Side-chain swaps in a minibinder against ribosomal protein uL29

The target is uL29, a protein of the large ribosomal subunit of Gluconacetobacter diazotrophicus. Its site is a mostly helical surface where hydrophobic patches lie among lysines and arginines.

Target sequence: MAKATKPADLRAKTAEELEALLIDLKREQFNLRFQRATGQNEGQARVRTVRREIARVKTIASQALKKNAVGAGAPAAKS

Starting 80-residue minibinder: GARLLRFIKEATEASRALMARYPRISAGTERLQRDLDRKVAEIERLDVDSAEAVDKMFEALDMIDRLMMSITRDRERQHQ

Co-folded model of the target and the binder:
């Protein structure tokens, strides 16, 4: 999946696409943390960016699920 | 689900191997690692495609991040 950072691109994605993106971001987050833990300091500015991207994706995914669940009365997804 | 669980297990093992390489891992870091192991065991008992399992998998990913930050803090204290 492309690493889309603009909110409009994220809102165009399905819930499944947003989840896949979130997983990819979490993989990158782990890789950056692992590099740091082994003594490599590269990519520390990217760490903050990835953290913000994760938060944005979670928010938009939660909003998309609420829109789909309106009128059904029983949202199941965690936000 | 199964691919995410596999990643979580791989990341947990990598974290444990890294902790084993460092001589002075804090008790707090060891507690985080035990909590993570417990969470992984909970997930393994669930249907990996269930909503509960997916929720716990994302919780485990957050725990891994906290563990990695704690390992880094322990290592930097030893080298500073």
């Amino acid at each position: 999946m492309a690493k889309a950072t603009k909110p409009a691109d994220l809102r165009a994605k399905t819930a499944e696409e947003l989840e896949a993106l979130l997983i990819d971001l979490k993989r990158e987050q782990f890789n950056l943390r692992f590099q740091r833990a082994t003594g490599q300091n590269e990519g520390q500015a990217r760490v903050r960016t990835v953290r913000r991207e994760i938060a944005r994706v979670k928010t938009i995914a939660s909003q998309a699920l609420k829109k789909n669940a309106v009128g059904a009365g029983a949202p199941a997804a965690k936000s | 689900g199964a691919r995410l669980l596999r990643f979580i297990k791989e990341a947990t093992e990598a974290s444990r191997a890294l902790m084993a390489r460092y001589p002075r891992i804090s008790a707090g870091t060891e507690r985080l690692q035990r909590d993570l192991d417990r969470k992984v065991a909970e997930i393994e008992r669930l249907d990996v495609d269930s909503a509960e399992a997916v929720d716990k998998m994302f919780e485990a990913l957050d725990m891994i991040d906290r563990l990695m930050m704690s390992i880094t803090r322990d290592r930097e204290r030893q080298h500073q």

All structures and rankings are computed rather than measured, so each change in binding is a prediction.

At the start, binder helix 1 lays L4, F7, A11, A14 and L18 along target I23, R27, F30 and F34. Helix 3 adds hydrophobic residues, including F58, L61, I64 and M68, while its D62, D65 and E76 pair with basic target side chains. Each mutant is made from, and compared with, the best design so far, called the template. Swaps always refer to the binder.

The L18H/I71V mutant ranks about the same as the template. In helix 1, histidine rests against target F34 as leucine does, suggesting that either can cover this ring. Position 71 in helix 3 gives up only a marginal touch on target A37. The binder shifts and the start of helix 1 reaches target E19, without net benefit, so neither swap is kept.

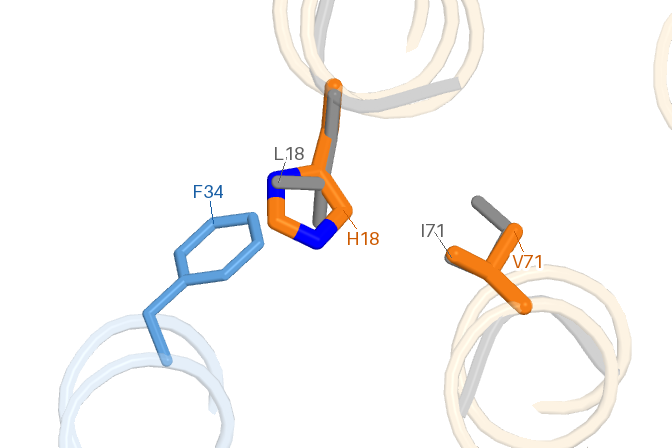
L18H/I71V near target F34, with old side chains gray, new ones orange and target residues blue. These views use one predicted model apiece and draw its polar contacts as dashes; the text counts only contacts that most of the models share.

D55K/T72L/R75H, all in helix 3, ranks worse. Leucine at 72 contacts target R33 and A37 instead of R36, and position 55 has no stable partner before or after. Histidine at 75 lacks arginine's hydrogen bond to the target A37 backbone, and binder Y22 loses its own as the pose moves. Loosening this end may explain the decline.

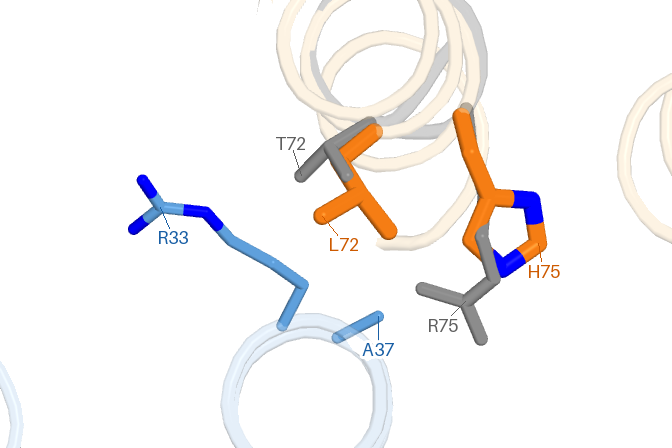
T72L and R75H beside target R33 and A37.

With L4T/D65W, the design ranks far worse, and the complex cannot be modelled reliably. In the template, L4 in helix 1 covers target I23, and D65 in helix 3 lies against target Q29 and forms a salt bridge with R33. A smaller hydrophobic contact or a bulky ring in place of the charge could each be responsible.

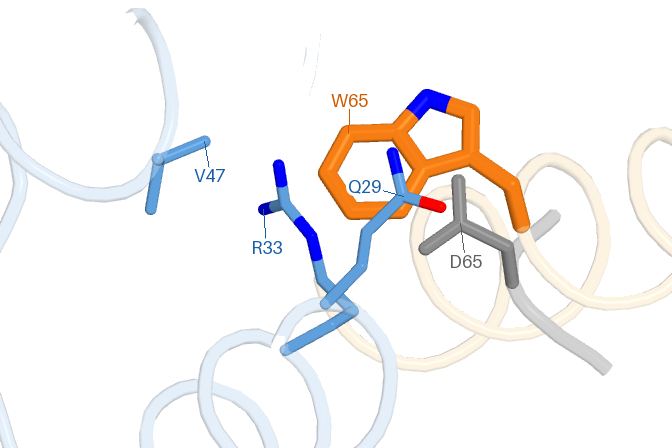
D65W with target Q29, R33 and V47.

R3P/S15A/A51V ranks far better and becomes the template. Proline at the start of helix 1 meets target E19, and valine at the start of helix 3 meets target K66 and A72, where the old residues hold no lasting contact. Position 15 still only grazes target F30. Binder G1 and L4 also engage E19, and F7 moves from target F30 toward I23. Proline suits a helix's first turn and may help seat it, although this mutant does not separate the swaps.

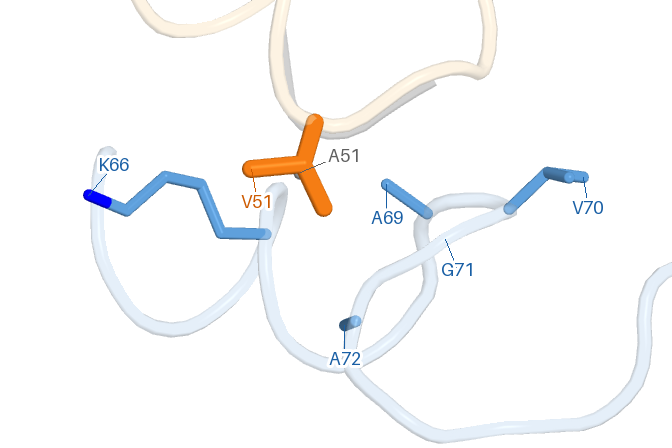
A51V with target K66, A69, V70, G71 and A72.

The F7K/Y22F/I64V mutant ranks far worse. Binder F7 lies across target I23, K26 and R27, whereas lysine loses K26 and brings a positive charge close to R27. Repulsion is a plausible cause, since the other sites change less: valine at 64 still contacts target F30, and loop residue 22 remains peripheral.

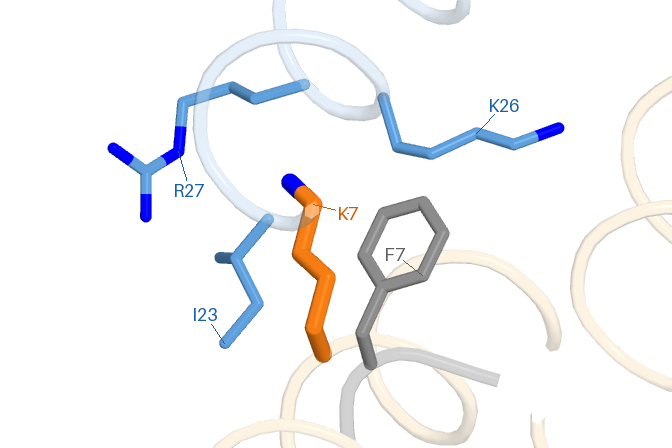
F7K among target I23, K26 and R27.

Introducing E10M/S50E makes the design rank worse. Methionine in helix 1 trades a salt bridge with target R27 for a faint touch on F30, and loop residue 50 loses its light contact with target A69 and V70. The binder moves, taking G1 and L4 off target E19. Either swap could drive this movement.

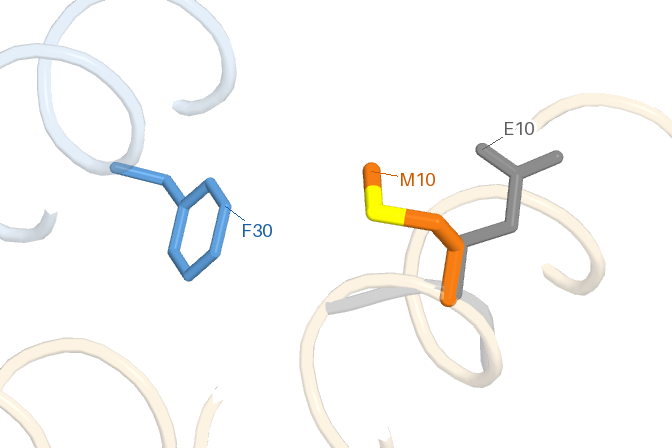
E10M beside target F30.

G1P/T72V ranks better, and both swaps are carried forward. The N-terminal proline only brushes target E19 and L65. Glycine's backbone hydrogen bond to E19 disappears, but the backbone of binder L4 now supplies one. In helix 3, valine keeps threonine's contacts with target R36 and A37 while replacing a hydroxyl with a methyl. The gain could reflect a better-seated helix 1, more hydrophobic packing at 72, or both.

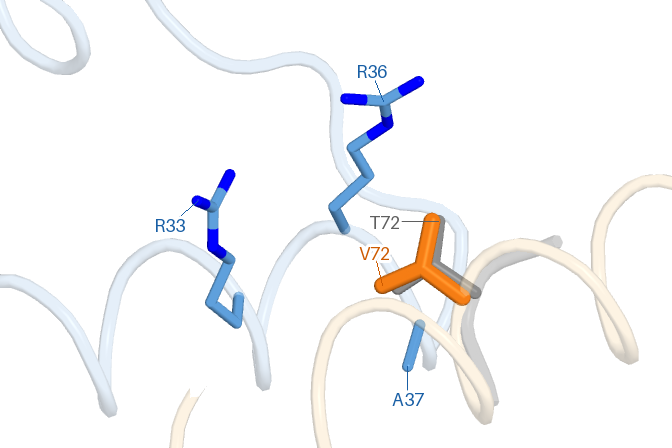
T72V with target R33, R36 and A37.

Against this template, R21F/V51Y ranks far worse. Position 21 in helix 1 loses only glancing contacts with target F34 and T38, but tyrosine at 51 forfeits valine's packing against target K66 and A69. The ring may be too large to sit there in the same way. The binder repositions, and its P3 and L4 leave target E19.

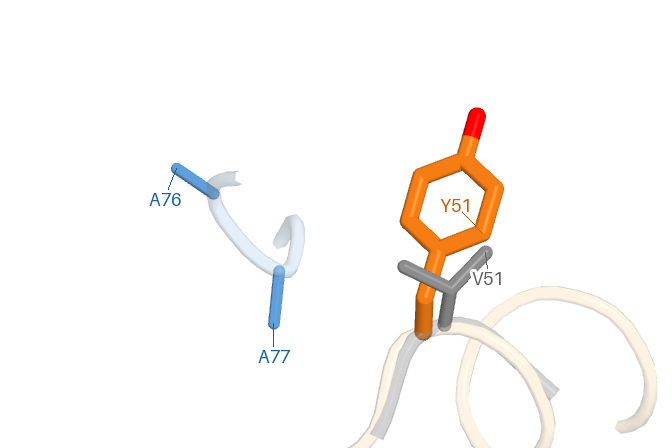
V51Y with target A76 and A77.

P3M/V51A leaves the ranking essentially unchanged, and the template stays. Methionine preserves the packing against target E19 and adds a hydrogen bond from its backbone, which, unlike proline's, has an amide hydrogen. Alanine at 51 scarcely reaches target K66, A69 and V70. Valine's fuller contact therefore appears dispensable, at least with methionine at 3.

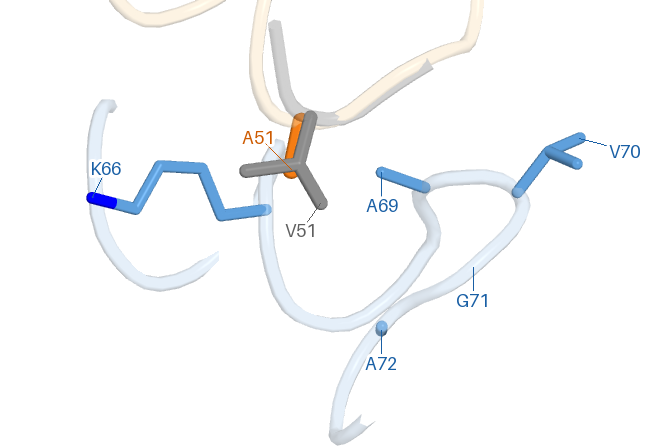
V51A near target K66, A69, V70, G71 and A72.

The P3R/V51A mutant ranks far worse. Neither new residue holds a target contact, and binder L4 and F7 lose target E19 and I23, respectively. This mutant differs from the previous one only at position 3, so arginine in place of methionine accounts for the gap. Although target E19 is acidic, a nonpolar neighbor seems to suit it better here than a flexible positive one.

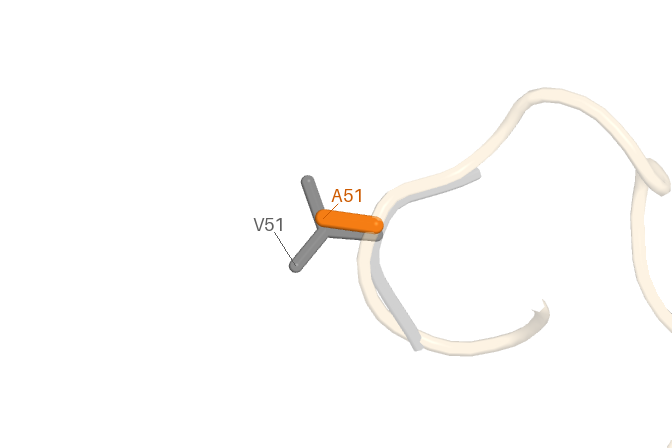
V51A, with no target residue close enough to be drawn.

E10R/F58M/E76V ranks about level with the template and is not retained. The salt bridges from binder E10 to target R27 and from binder E76 to target R36 both vanish, suggesting that neither is essential. In helix 3, methionine at 58 keeps phenylalanine's contacts with target L22, K58 and S62, loses A61 and L65, and adds a backbone hydrogen bond to target K58. Gains and losses may offset one another.

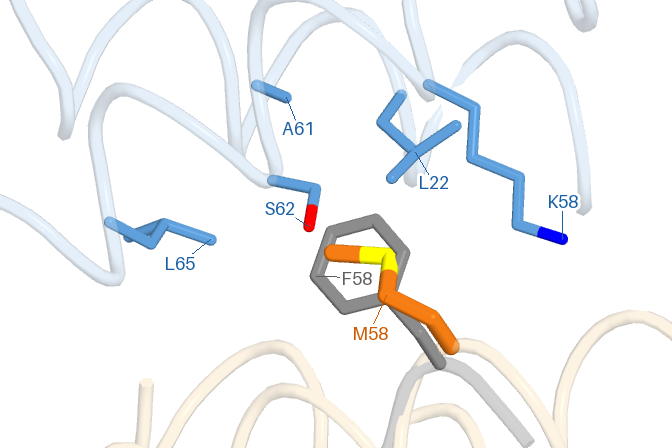
F58M among target L22, K58, A61, S62 and L65.

With E10W/V51Y/V54Y, the mutant ranks far worse. Tryptophan contacts target F30 instead of pairing with R27. Early in helix 3, the tyrosines reach target A69 and V70 from position 51 and L65 from 54, but both lose the valines' contact with target K66. Tyrosine at 51 again accompanies a large decline, consistent with a preference for compact side chains there.

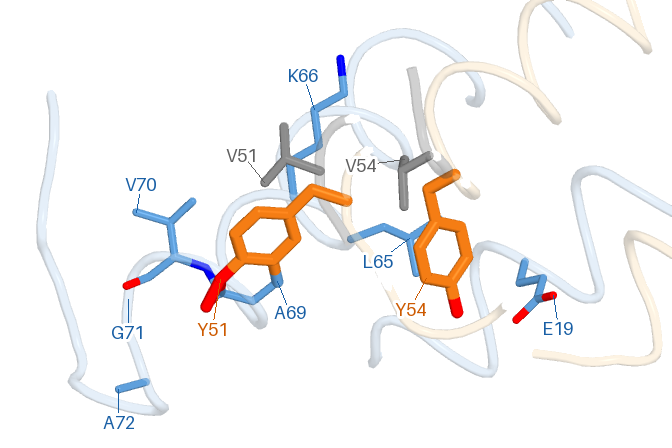
V51Y and V54Y with nearby target residues, including L65, K66, A69 and V70.

V51G/V72S/E76D ranks far worse than the template. Late in helix 3, serine exchanges valine's packing for a hydrogen bond to the target A37 backbone, and aspartate preserves the salt bridge with target R36. Glycine at 51 loses target K66 and A69 and may also loosen the helix. The pose changes, with binder P3 and L4 releasing target E19.

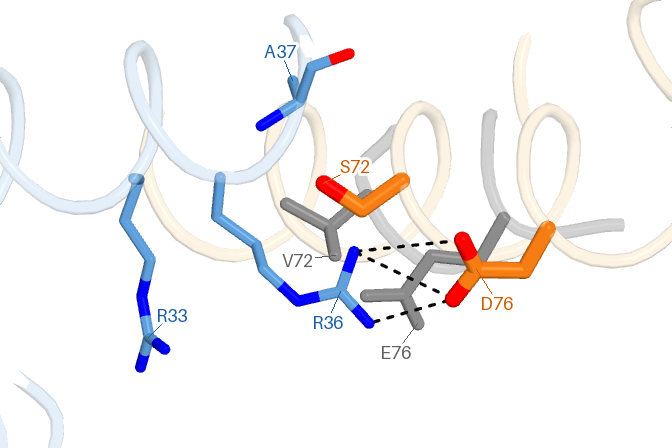
V72S and E76D beside target R33, R36 and A37.

For A11F/F58M, the ranking hardly moves, and the template is kept. Phenylalanine at 11 in helix 1 retains alanine's contact with target F30 and also reaches R27, so there appears to be room for a ring. Methionine again covers target L22, K58 and S62, supporting the idea that position 58 need not be aromatic.

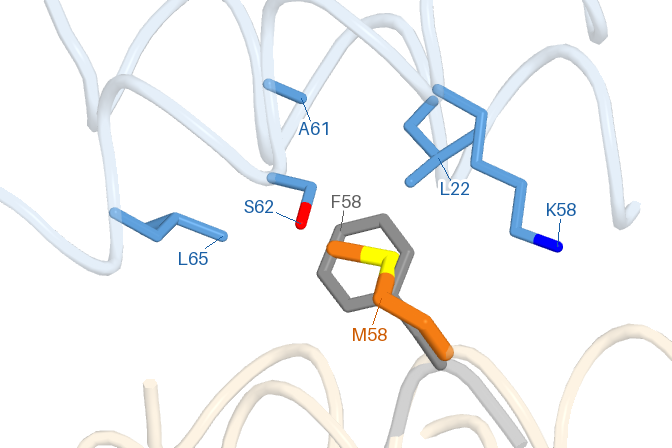
F58M with target L22, K58, A61, S62 and L65.

The F7H/V72W mutant ranks worse. Both positions keep their partners: target I23, K26 and R27 for histidine, and target R36 and A37 for tryptophan. However, binder R75 stops packing against A37 and binder E76 loses its salt bridge to R36. Tryptophan may crowd its neighbors, or the more polar histidine may cover its patch less well than phenylalanine.

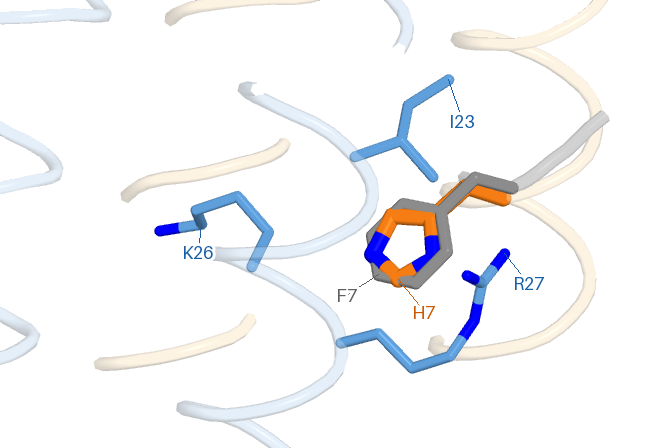
F7H against target I23, K26 and R27.

Y22M/M69Q ranks roughly on a par with the template and is not adopted. Loop residue 22 sheds only slight contacts with target A37 and T38. In helix 3, glutamine lies against target R33 as methionine does, suggesting that position 69 accepts a polar chain of similar length.

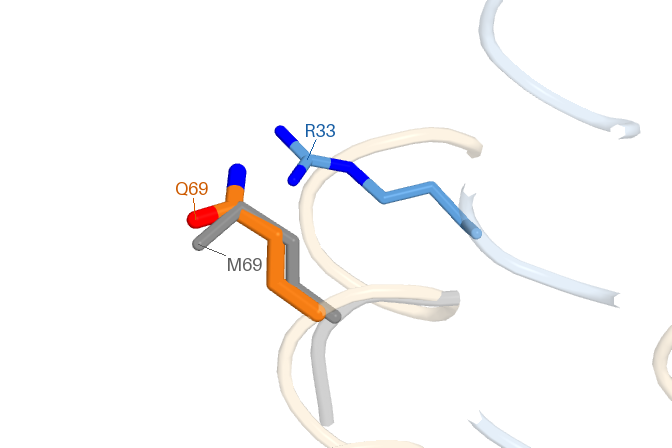
M69Q beside target R33.

The combination L4Q/E52A/M68L ranks far worse. Glutamine at 4 still meets target I23 but loses both the packing and the backbone hydrogen bond to E19. In helix 3, leucine at 68 keeps target F30 and R33 but no longer reaches F34, while position 52 stays out of contact. The binder shifts, possibly because its hold weakens at both ends of the site.

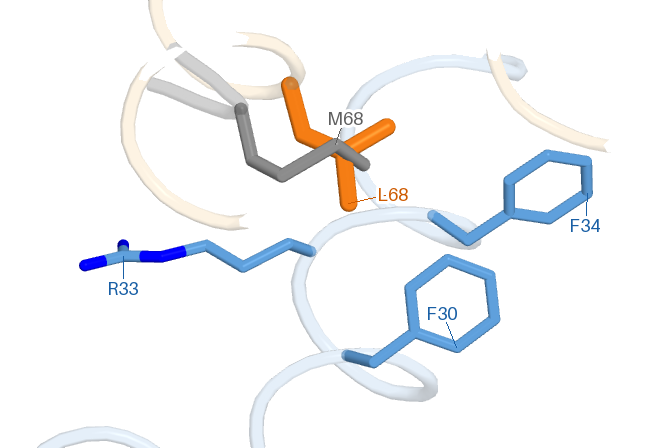
M68L with target F30, R33 and F34.

V54P/L61G/I64F ranks far worse and yields no dependable placement of the binder. In the template, these helix 3 residues cover target L65 and K66, L22 and K26, and F30, respectively. Proline and glycine can both destabilize a helix, and phenylalanine may crowd F30, but their individual effects are unresolved.

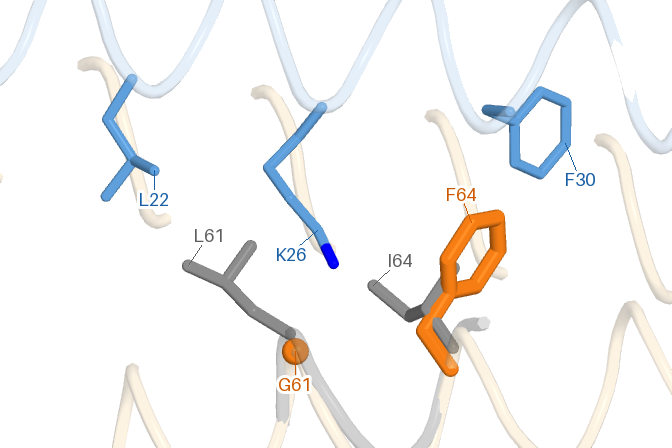
L61G and I64F laid onto the template's pose, with target L22, K26 and F30.

The best design overall is the G1P/T72V mutant, which also carries R3P/S15A/A51V. It ranks far better than the starting design, and its interface is predicted with confidence.

Final sequence: PAPLLRFIKEATEAARALMARYPRISAGTERLQRDLDRKVAEIERLDVDSVEAVDKMFEALDMIDRLMMSIVRDRERQHQ

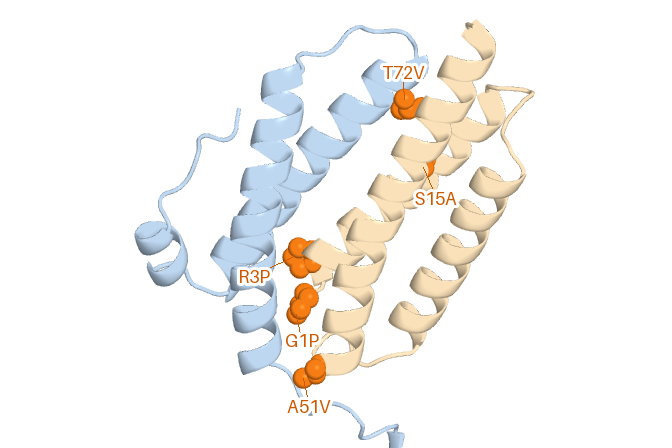
The final complex, with the target pale blue, the binder pale orange and side chains that differ from the start as orange spheres.

The predictions favor a binder whose helix 1 starts snugly against target E19 and I23, with proline or methionine at 3, leucine at 4 and phenylalanine at 7. Reaching E19 is not sufficient alone, but losing it repeatedly accompanies a worse rank. In helix 3, they favor compact hydrophobic residues at 51 and 54 near target L65, K66 and A69, and phenylalanine or methionine at 58. Binder L61, I64 and M68 continue this strip from target L22 to F34, and V72 meets target R36 and A37. Binder D62 and D65 pair with target K58 and R33, and binder R75 bonds to the target A37 backbone, whereas the salt bridges from positions 10 and 76 appear optional.

The clearest residue to avoid is arginine at 3. The predictions also disfavor designs with polar or positive residues at 4 or 7, tyrosine or glycine at 51, tryptophan at 65 or 72, or helix breakers within helix 3, although each of these is inferred from swaps made in combination.